The target is YafP, a putative N-acetyltransferase from bacteria. Its site combines a helical stretch and the loops on either side, which carry several charged residues, with nearby aromatic side chains and a group of strands.

Target sequence: MNALPTIRRIRPDDLPAVIDLFRDTVRRVNARDYSHEQVTTWAPDEVDPARWATILDPSRFAVVAESDGLLAGFADLEPDGHVDRFFVHADRQRSGVGRALMTALLAEAARLALPRVFSEVSITARPFFESQGFAVLAEQQVLVRGVTFTNYRMELLLKSST

The binder is a nanobody that starts as: EVQLLESGGGEVQPGGSLRLSCAASGFTISDYYMSWYRQAPGKQREWVSTILRGGRTNYAESVKGRFTISRDNAKNTLYLQMSSLRAEDTAVYYCAKYNKDGVGSLGYTRSWGQGTLVTVKP

Predicted complex (target, then binder):
């Protein structure tokens, strides 16, 4: 049983490894639920640099999970409660990395007194988000660069304990 | 209605300078990530530069140190100051607004302007 990963804020130098993890995970894990055309559209060999620069936006809470000096996952939370990206390394699935990332995001959401967190969750990730208490609001069909994807709008309501 | 109108293109000598403008309407420019892209004849559209909502900027390696992206929030206008221009900078330059339309980690959709042509003489 491996020790739980360390969660820390993303640094600019992490970006190549974060992009590699994203691409590898989509191609190896999400390929279970998405076609080859969908996977290659989602995670092409050359990603959009403008899209990936947004993870370094200081207004976001962007974190990486590390274990033994290796990237195990990453996620980012926008100030309005939107979880934009949430990925666990293909070889670290079901090892507690996803829970550690989610715990960090929810702690930040609580610090910001947010009423909810929400995300557009892949078919593949839906069971994990449900296990964390997220509810499905809607199934949606989304057209991205000429290819249609199914994903789910999901949310977790955050209650004031008072 | 979102509209983006680029201007400021033209012919220039190598080593010269131009300033491109993108007048935006239908949204507040500082609420969105804004970018410049360019497309040379026979090539795919390529990213040039992005300004984040908080004002931090990023550049393609090929233009770093020569181009400066900026915005004027009062005029709702995005700029690209180009200097030390080279023949390979010849392209149609496009302004892009990144939409947050609920597509998740699949990316952002974009709204595009019509483009402005920059020609750097051989």
């Amino acid at each position: 049983m491996n020790a739980l990963p360390t969660i820390r804020r993303i640094r600019p130098d992490d970006l190549p490894a974060v992009i590699d993890l994203f691409r590898d995970t989509v191609r190896r894990v999400n390929a279970r639920d998405y076609s080859h055309e969908q996977v290659t559209t989602w995670a092409p060999d050359e990603v959009d640099p403008a899209r990936w620069a947004t993870i370094l936006d200081p207004s976001r809470f962007a974190v990486v999970a590390e274990s033994d000096g290796l990237l195990a996952g990453f996620a980012d939370l926008e100030p309005d409660g939107h979880v934009d990206r949430f990925f666990v390394h293909a070889d670290r699935q079901r090892s507690g990395v996803g829970r550690a990332l989610m715990t960090a995001l929810l702690a930040e959401a609580a610090r910001l007194a947010l009423p909810r967190v929400f995300s557009e969750v892949s078919i593949t990730a839906r069971p994990f988000f449900e296990s964390q208490g997220f509810a499905v609001l809607a199934e949606q069909q989304v057209l991205v660069r000429g290819v249609t994807f199914t994903n789910y709008r999901m949310e977790l309501l955050l209650k004031s304990s008072t | 209605e979102v509209q983006l109108l680029e201007s400021g293109g033209g012919e220039v000598q190598p080593g010269g300078s131009l300033r491109l403008s993108c007048a935006a309407s239908g949204f507040t420019i500082s609420d969105y990530y804004m970018s410049w892209y360019r497309q040379a004849p026979g090539k795919q559209r390529e990213w040039v530069s992005t300004i984040l909502r908080g004002g931090r900027t990023n550049y393609a390696e090929s233009v770093k140190g020569r181009f400066t992206i900026s915005r004027d929030n009062a005029k709702n206008t995005l700029y690209l100051q180009m200097s030390s221009l080279r023949a390979e900078d010849t392209a149609v330059y496009y302004c892009a607004k990144y939409n947050k339309d609920g597509v998740g980690s699949l990316g952002y959709t974009r709204s595009w302007g019509q483009g402005t042509l920059v020609t750097v003489k051989p």

Numbering is sequential along each chain and follows no antibody scheme. All structures and effects described here are computed, and none comes from experiment.

In the starting model, Tyr33 of the binder's CDR1 lies against target Thr54, Asp57 and Arg60, with CDR2 on the same loop. CDR3 reaches target Trp42, Arg51 and the strands, while framework Tyr37 and Trp47 meet target Asp48, Pro49 and Ala50. Each variant is made from, and compared with, the best design so far, called the parent sequence.

The predicted consequence of S105G/G107Y for complex formation is a large loss. In the parent sequence, Ser105 makes a backbone hydrogen bond to target Trp42 and rests on Phe87, while binder Gly107 only grazes target Arg51. The variant cannot be placed reliably on the target. A looser loop or a ring with too little room could be responsible, but the changes cannot be separated.

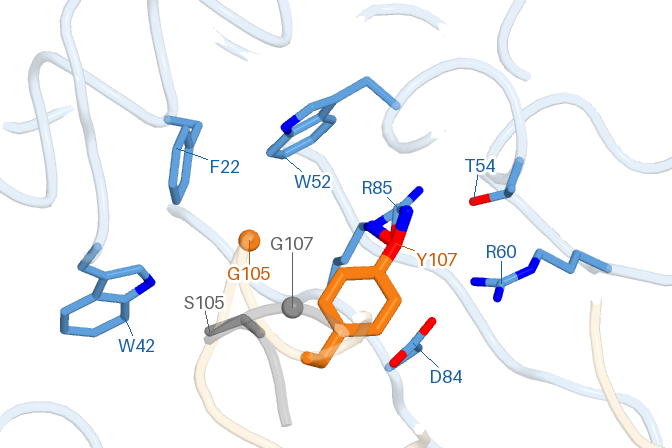
S105G/G107Y, with old side chains in gray, new ones in orange and target residues, including Trp42, Trp52 and Arg85, in blue. In every panel, a dashed line is a polar contact in that particular model; the text goes by what most predictions agree on, which may be fewer bonds.

Introduced into the binder, V103G/R110Y gives an improved predicted affinity. Val103 leans on target Val142, whereas Gly103 makes a backbone hydrogen bond to target Asn151, perhaps because glycine lets the loop turn closer to the strand. At binder position 110, a salt bridge to target Asp48 gives way to a tyrosine that both hydrogen-bonds and packs there. Backbone bonds to target Arg51 and Trp42 are lost, and packing on His82 and Asn151 appears. The changes share the credit, and both are carried forward.

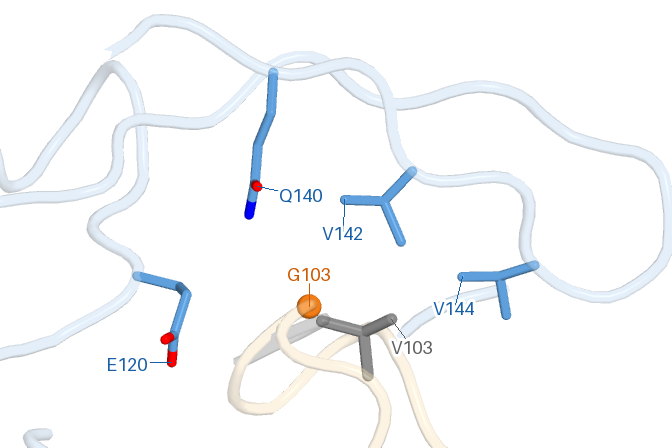
V103G beside target Glu120, Gln140, Val142 and Val144.

With T50K/R53S/L106W in place, the binder is expected to bind far worse. The changes remove the salt bridges from Arg53 to target Asp57 and Glu78, enlarge a leucine already fitted against target Trp42 and Phe149, and put a long cation where Thr50 brushes target Ala50. No dependable model of the complex emerges to show which matters most.

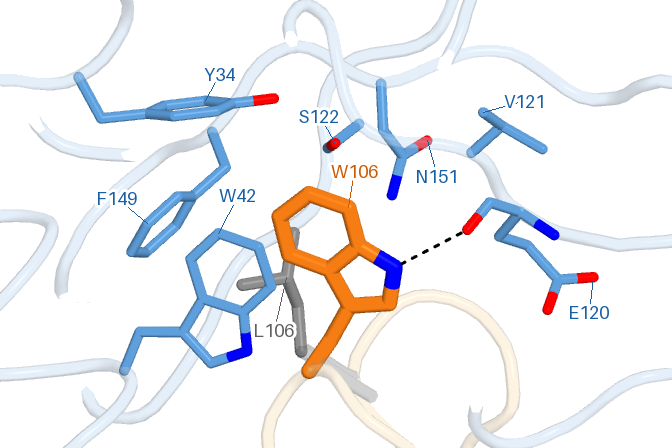
L106W among target Tyr34, Trp42, Phe149 and Asn151.

For the Y98M variant, the computed strength of binding grows greatly. Tyr98 hydrogen-bonds to target Arg51 and lies against it, while Met98 settles on target Ala50. The binder also picks up packing on target Pro58 and Ala53 and regains a backbone bond to Arg51, at the expense of contacts with His82 and Glu120. A flexible, nonpolar side chain probably seats on this helix more easily than a rigid ring. Met98 joins the parent sequence.

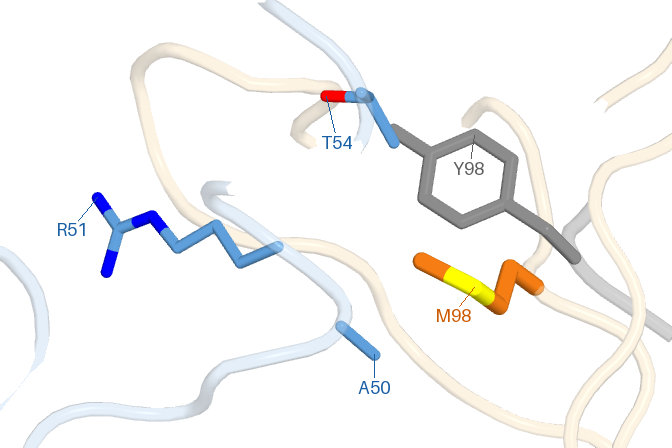
Y98M with target Ala50, Arg51 and Thr54.

R53I/G54S/S105F raises the modelled affinity. Replacing Arg53 sacrifices a salt bridge to target Glu78 but takes a positive charge away from target Arg60, and both the Ile53 backbone and Ser54 now hydrogen-bond to target Asp57. In CDR3, Ser105 offers backbone bonds and a contact with target Phe87, whereas Phe105 nestles among target Phe22, Arg51, Trp52, Asp84 and Arg85. Less repulsion, new hydrogen bonds and burial of the ring may each contribute. All three changes are kept.

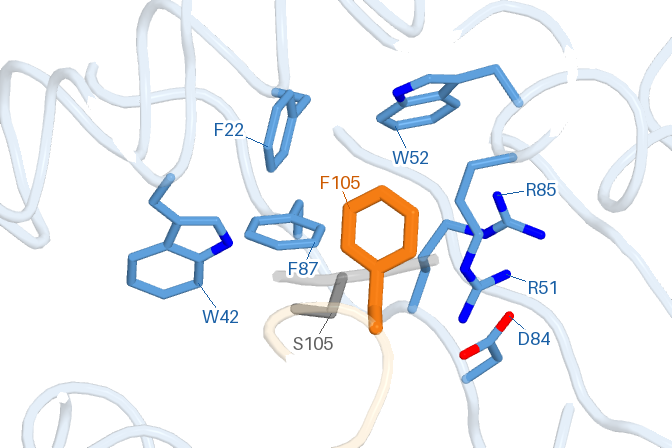
S105F among target Phe22, Arg51, Trp52, Asp84 and Arg85.

For this binder, I53V/G104S/Y110F is predicted to hinder binding severely. Val53 loses the backbone bond to target Asp57, and Phe110, lacking a hydroxyl, only packs against target Asp48. Ser104 finds new hydrogen bonds to target Arg51, Val83 and Asp84, but binder Gly102 and Gly103 let go of target Gln140 and Asn151. The new bonds apparently do not repay the lost ones.

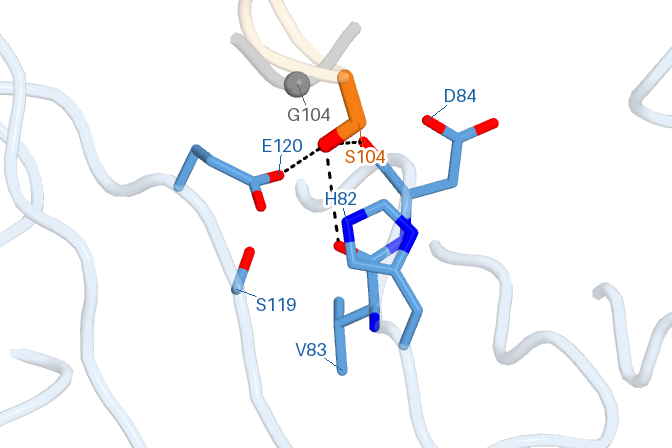
G104S near target His82, Val83, Asp84 and Glu120.

Y108E makes no appreciable difference to predicted complex formation. Tyr108 hydrogen-bonds to target Asp48 and lies against Asp48 and Arg51; Glu108 instead sits near the like charge of target Asp84. Binder Phe105 loses its packing on target Phe22, Arg51 and Trp52, yet the CDR3 backbone gains bonds to target Trp42, Arg51 and Glu120, which may compensate. The parent sequence keeps Tyr108.

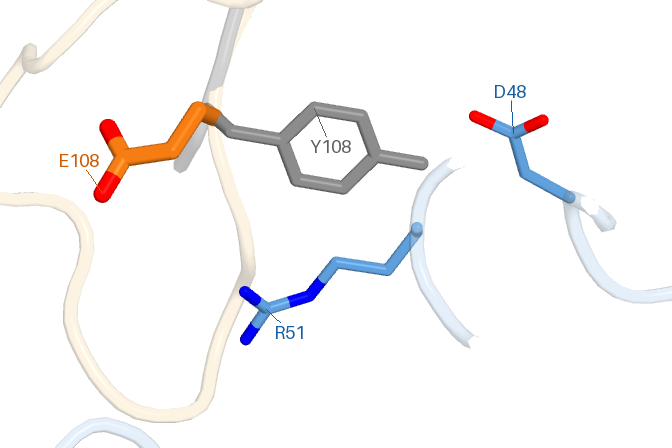
Y108E with target Asp48 and Arg51.

The reversion M98Y leaves the computed affinity badly compromised. Met98 by now spans target Ala50, Arg51 and Thr54, whereas tyrosine engages only Arg51, albeit with a hydrogen bond. Methionine is thus preferred in two backgrounds, which suggests that fit along the helix outweighs that polar contact.

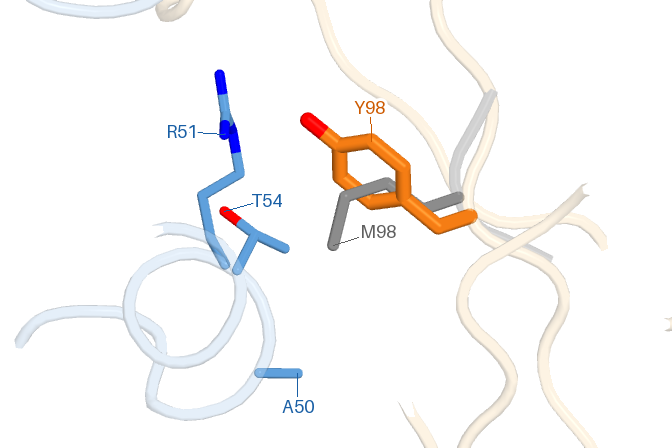
M98Y with target Ala50, Arg51 and Thr54.

Carrying G104Y, the binder is expected to bind the target worse. Gly104 only skims target Arg51, Asp84 and Glu120. Tyr104 makes a backbone bond to target Arg51, but its ring finds no steady packing, and the neighboring backbone bonds to target Gln140 and Asn151 disappear again. A side chain here seems to disturb the path of the loop.

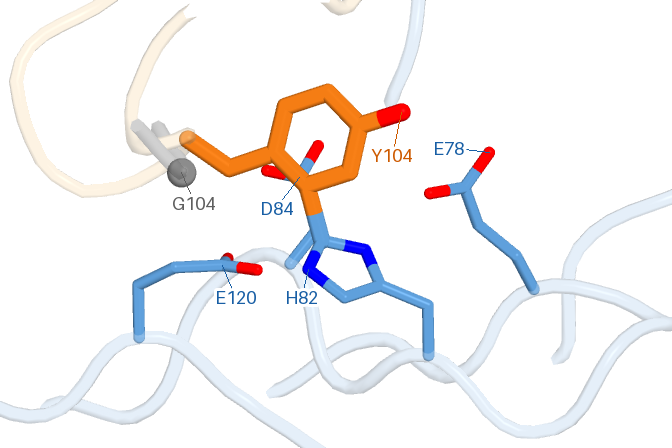
G104Y near target Glu78, His82, Asp84 and Glu120.

For the Y33R variant, predicted binding strength shrinks sharply. Tyr33 packs against target Thr54, Asp57 and Arg60 and hydrogen-bonds to the latter two. With arginine, the binder has no trustworthy placement. Loss of the ring and a new positive charge beside target Arg60 are likely causes.

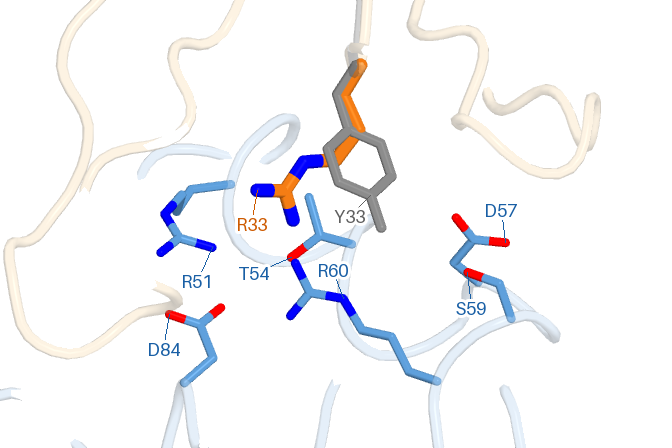
Y33R, laid onto the pose of the parent sequence, with target Thr54, Asp57 and Arg60.

G104L/G107A greatly lowers the modelled affinity. Where the glycines hardly meet the target, Leu104 and Ala107 pack against its Val142 and Val144, respectively. However, the binder shifts, its Phe105 leaves target Phe22 for Tyr34, Trp42 and Ser122, and the backbone bonds to target Gln140 and Asn151 break. The added nonpolar contact appears to come at the price of a displaced loop.

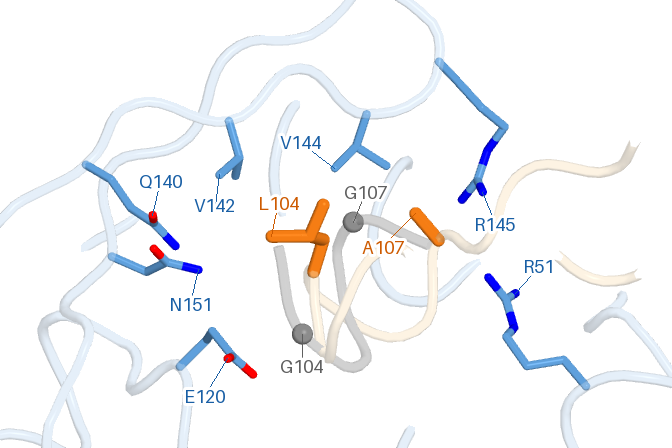
G104L/G107A with target Gln140, Val142, Val144 and Asn151.

Y33W/F105R/L106Y is computed to hinder binding severely. It removes the hydroxyl of binder Tyr33, puts a charge where Phe105 meets target Phe22 and Trp52, and adds bulk where Leu106 meets target Trp42, Val144 and Phe149. Any of these could do harm, and the modelled complex is too uncertain to tell them apart.

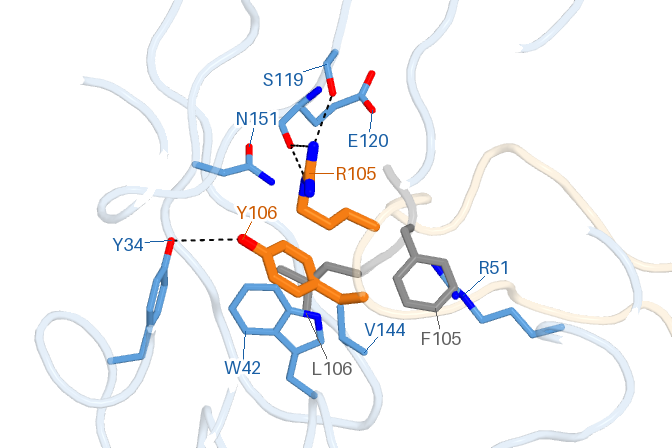
F105R/L106Y with target Tyr34, Trp42, Arg51 and Glu120.

For Y33T/K100S/Y110K, the predicted result is a large loss in complex formation. Binder Lys100 has no steady contact to lose, but the two tyrosines supply packing and hydrogen bonds at target Asp57, Arg60 and Asp48. Their removal is the likelier cause, although the variant yields no reliable arrangement to inspect.

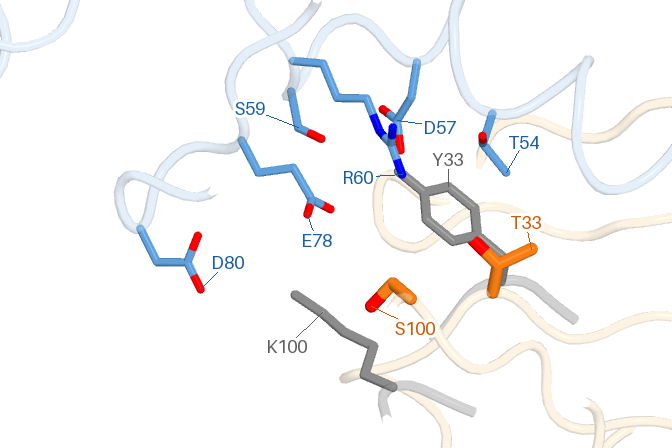
Y33T/K100S with target Thr54, Asp57, Arg60 and Glu78.

Introduced together, I53R/F105D gives a reduced predicted affinity. Arg53 recovers the salt bridge to target Glu78 but again sits near Arg60, and the backbone bond to target Asp57 is gone. Asp105 hydrogen-bonds to target Trp42 and touches Phe87 in place of the ring's broad packing, and binder Leu106 slips off target Val144. A small anion is probably a poor match for these aromatic surroundings.

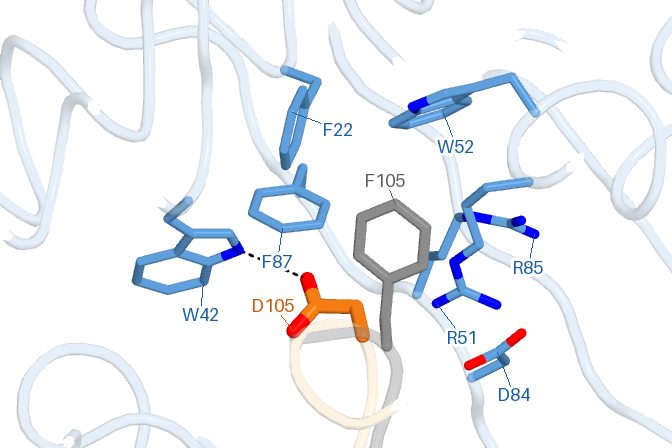
F105D among target Phe22, Trp42, Trp52 and Phe87.

With Y33Q/T50R in place, the binder is expected to bind far worse. Glutamine lacks the ring that Tyr33 lays against the target, and arginine may crowd the helix where Thr50 just reaches target Ala50. The complex cannot be modelled with confidence. Because replacing Tyr33 can be damaging alone, the role of Arg50 stays unclear.

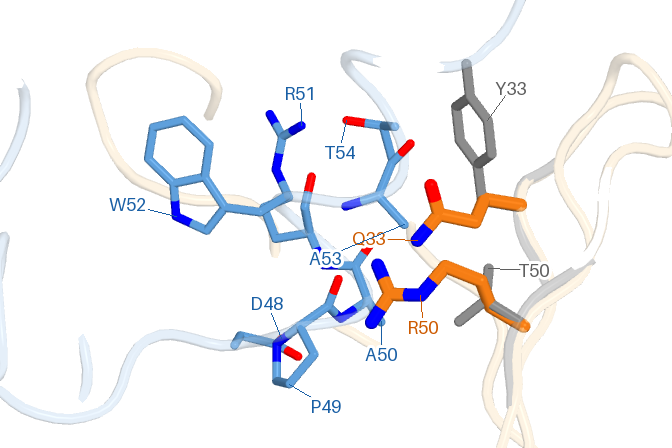
Y33Q/T50R, laid onto the pose of the parent sequence, with target residues Asp48 through Thr54.

For the S54Y variant, the computed strength of binding falls steeply. Ser54 hydrogen-bonds to target Asp57, whereas Tyr54 rests on target Ser59. The backbone bond from Ile53 to target Asp57 and the packing of Tyr33 on target Arg60 also go, suggesting that the large ring unsettles its neighbors.

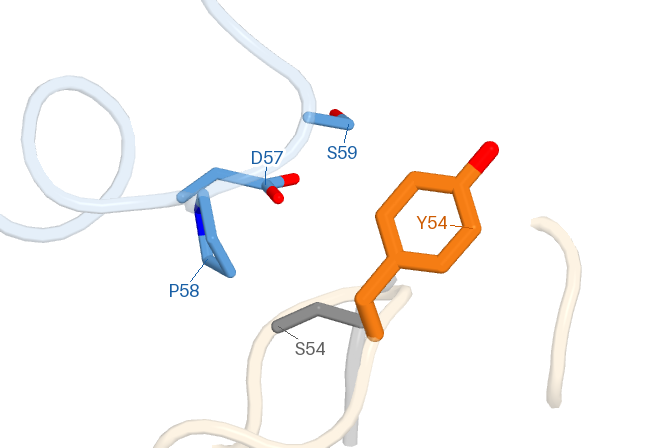
S54Y beside target Asp57, Pro58 and Ser59.

F105W/L106F lowers the predicted affinity by a wide margin. Trp105 makes extensive contacts, including target Tyr34, Trp42, Ser122 and Phe149, but leaves the patch around target Phe22 and Trp52. Phe106 keeps the leucine's partners and adds target Val142. Meanwhile, binder Met98 loses target Arg51 and Thr54, and binder Gly102 its bond to target Gln140. The larger rings may gain local contact by pulling the rest of CDR3 out of place.

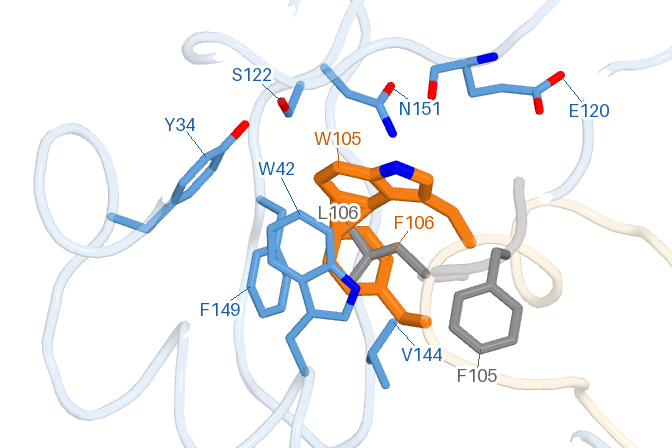
F105W/L106F with target Tyr34, Trp42, Ser122 and Phe149.

The best design carries R53I/G54S/Y98M/V103G/S105F/R110Y. It has a confidently modelled interface and is predicted to bind far better than the starting nanobody.

Its sequence is: EVQLLESGGGEVQPGGSLRLSCAASGFTISDYYMSWYRQAPGKQREWVSTILISGRTNYAESVKGRFTISRDNAKNTLYLQMSSLRAEDTAVYYCAKMNKDGGGFLGYTYSWGQGTLVTVKP

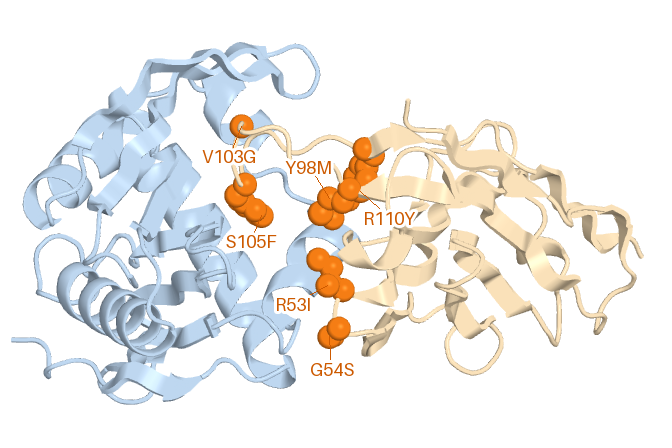
The whole final complex, with the target in pale blue, the binder in pale orange and side chains that differ from the start as orange spheres.

Along the target's helix and flanking loops, the predictions favor uncharged side chains that pack or hydrogen-bond. Binder Tyr33 and a small, polar Ser54 hold target Asp57, and flexible Met98 covers target Ala50, Arg51 and Thr54; single changes support all three choices. Ile53 beside target Asp57, Tyr110 on target Asp48 and Phe105 against target Phe22 and Trp52 are also favored, though only as parts of combined changes. Binder position 108 accepts either tyrosine or glutamate.

On the strands, the predictions favor a slim CDR3, with glycines at 102 to 104 that let the backbone reach target Gln140 and Asn151, and Leu106 against target Val144 and Phe149. They argue against replacing Tyr33, placing tyrosine at binder position 54 or 98, or adding a side chain at 104. With less certainty, they also disfavor charge at 105, larger rings at 105 and 106, and long cations at 50. Extra contact from one side chain seldom improves predicted binding when its neighbors lose theirs.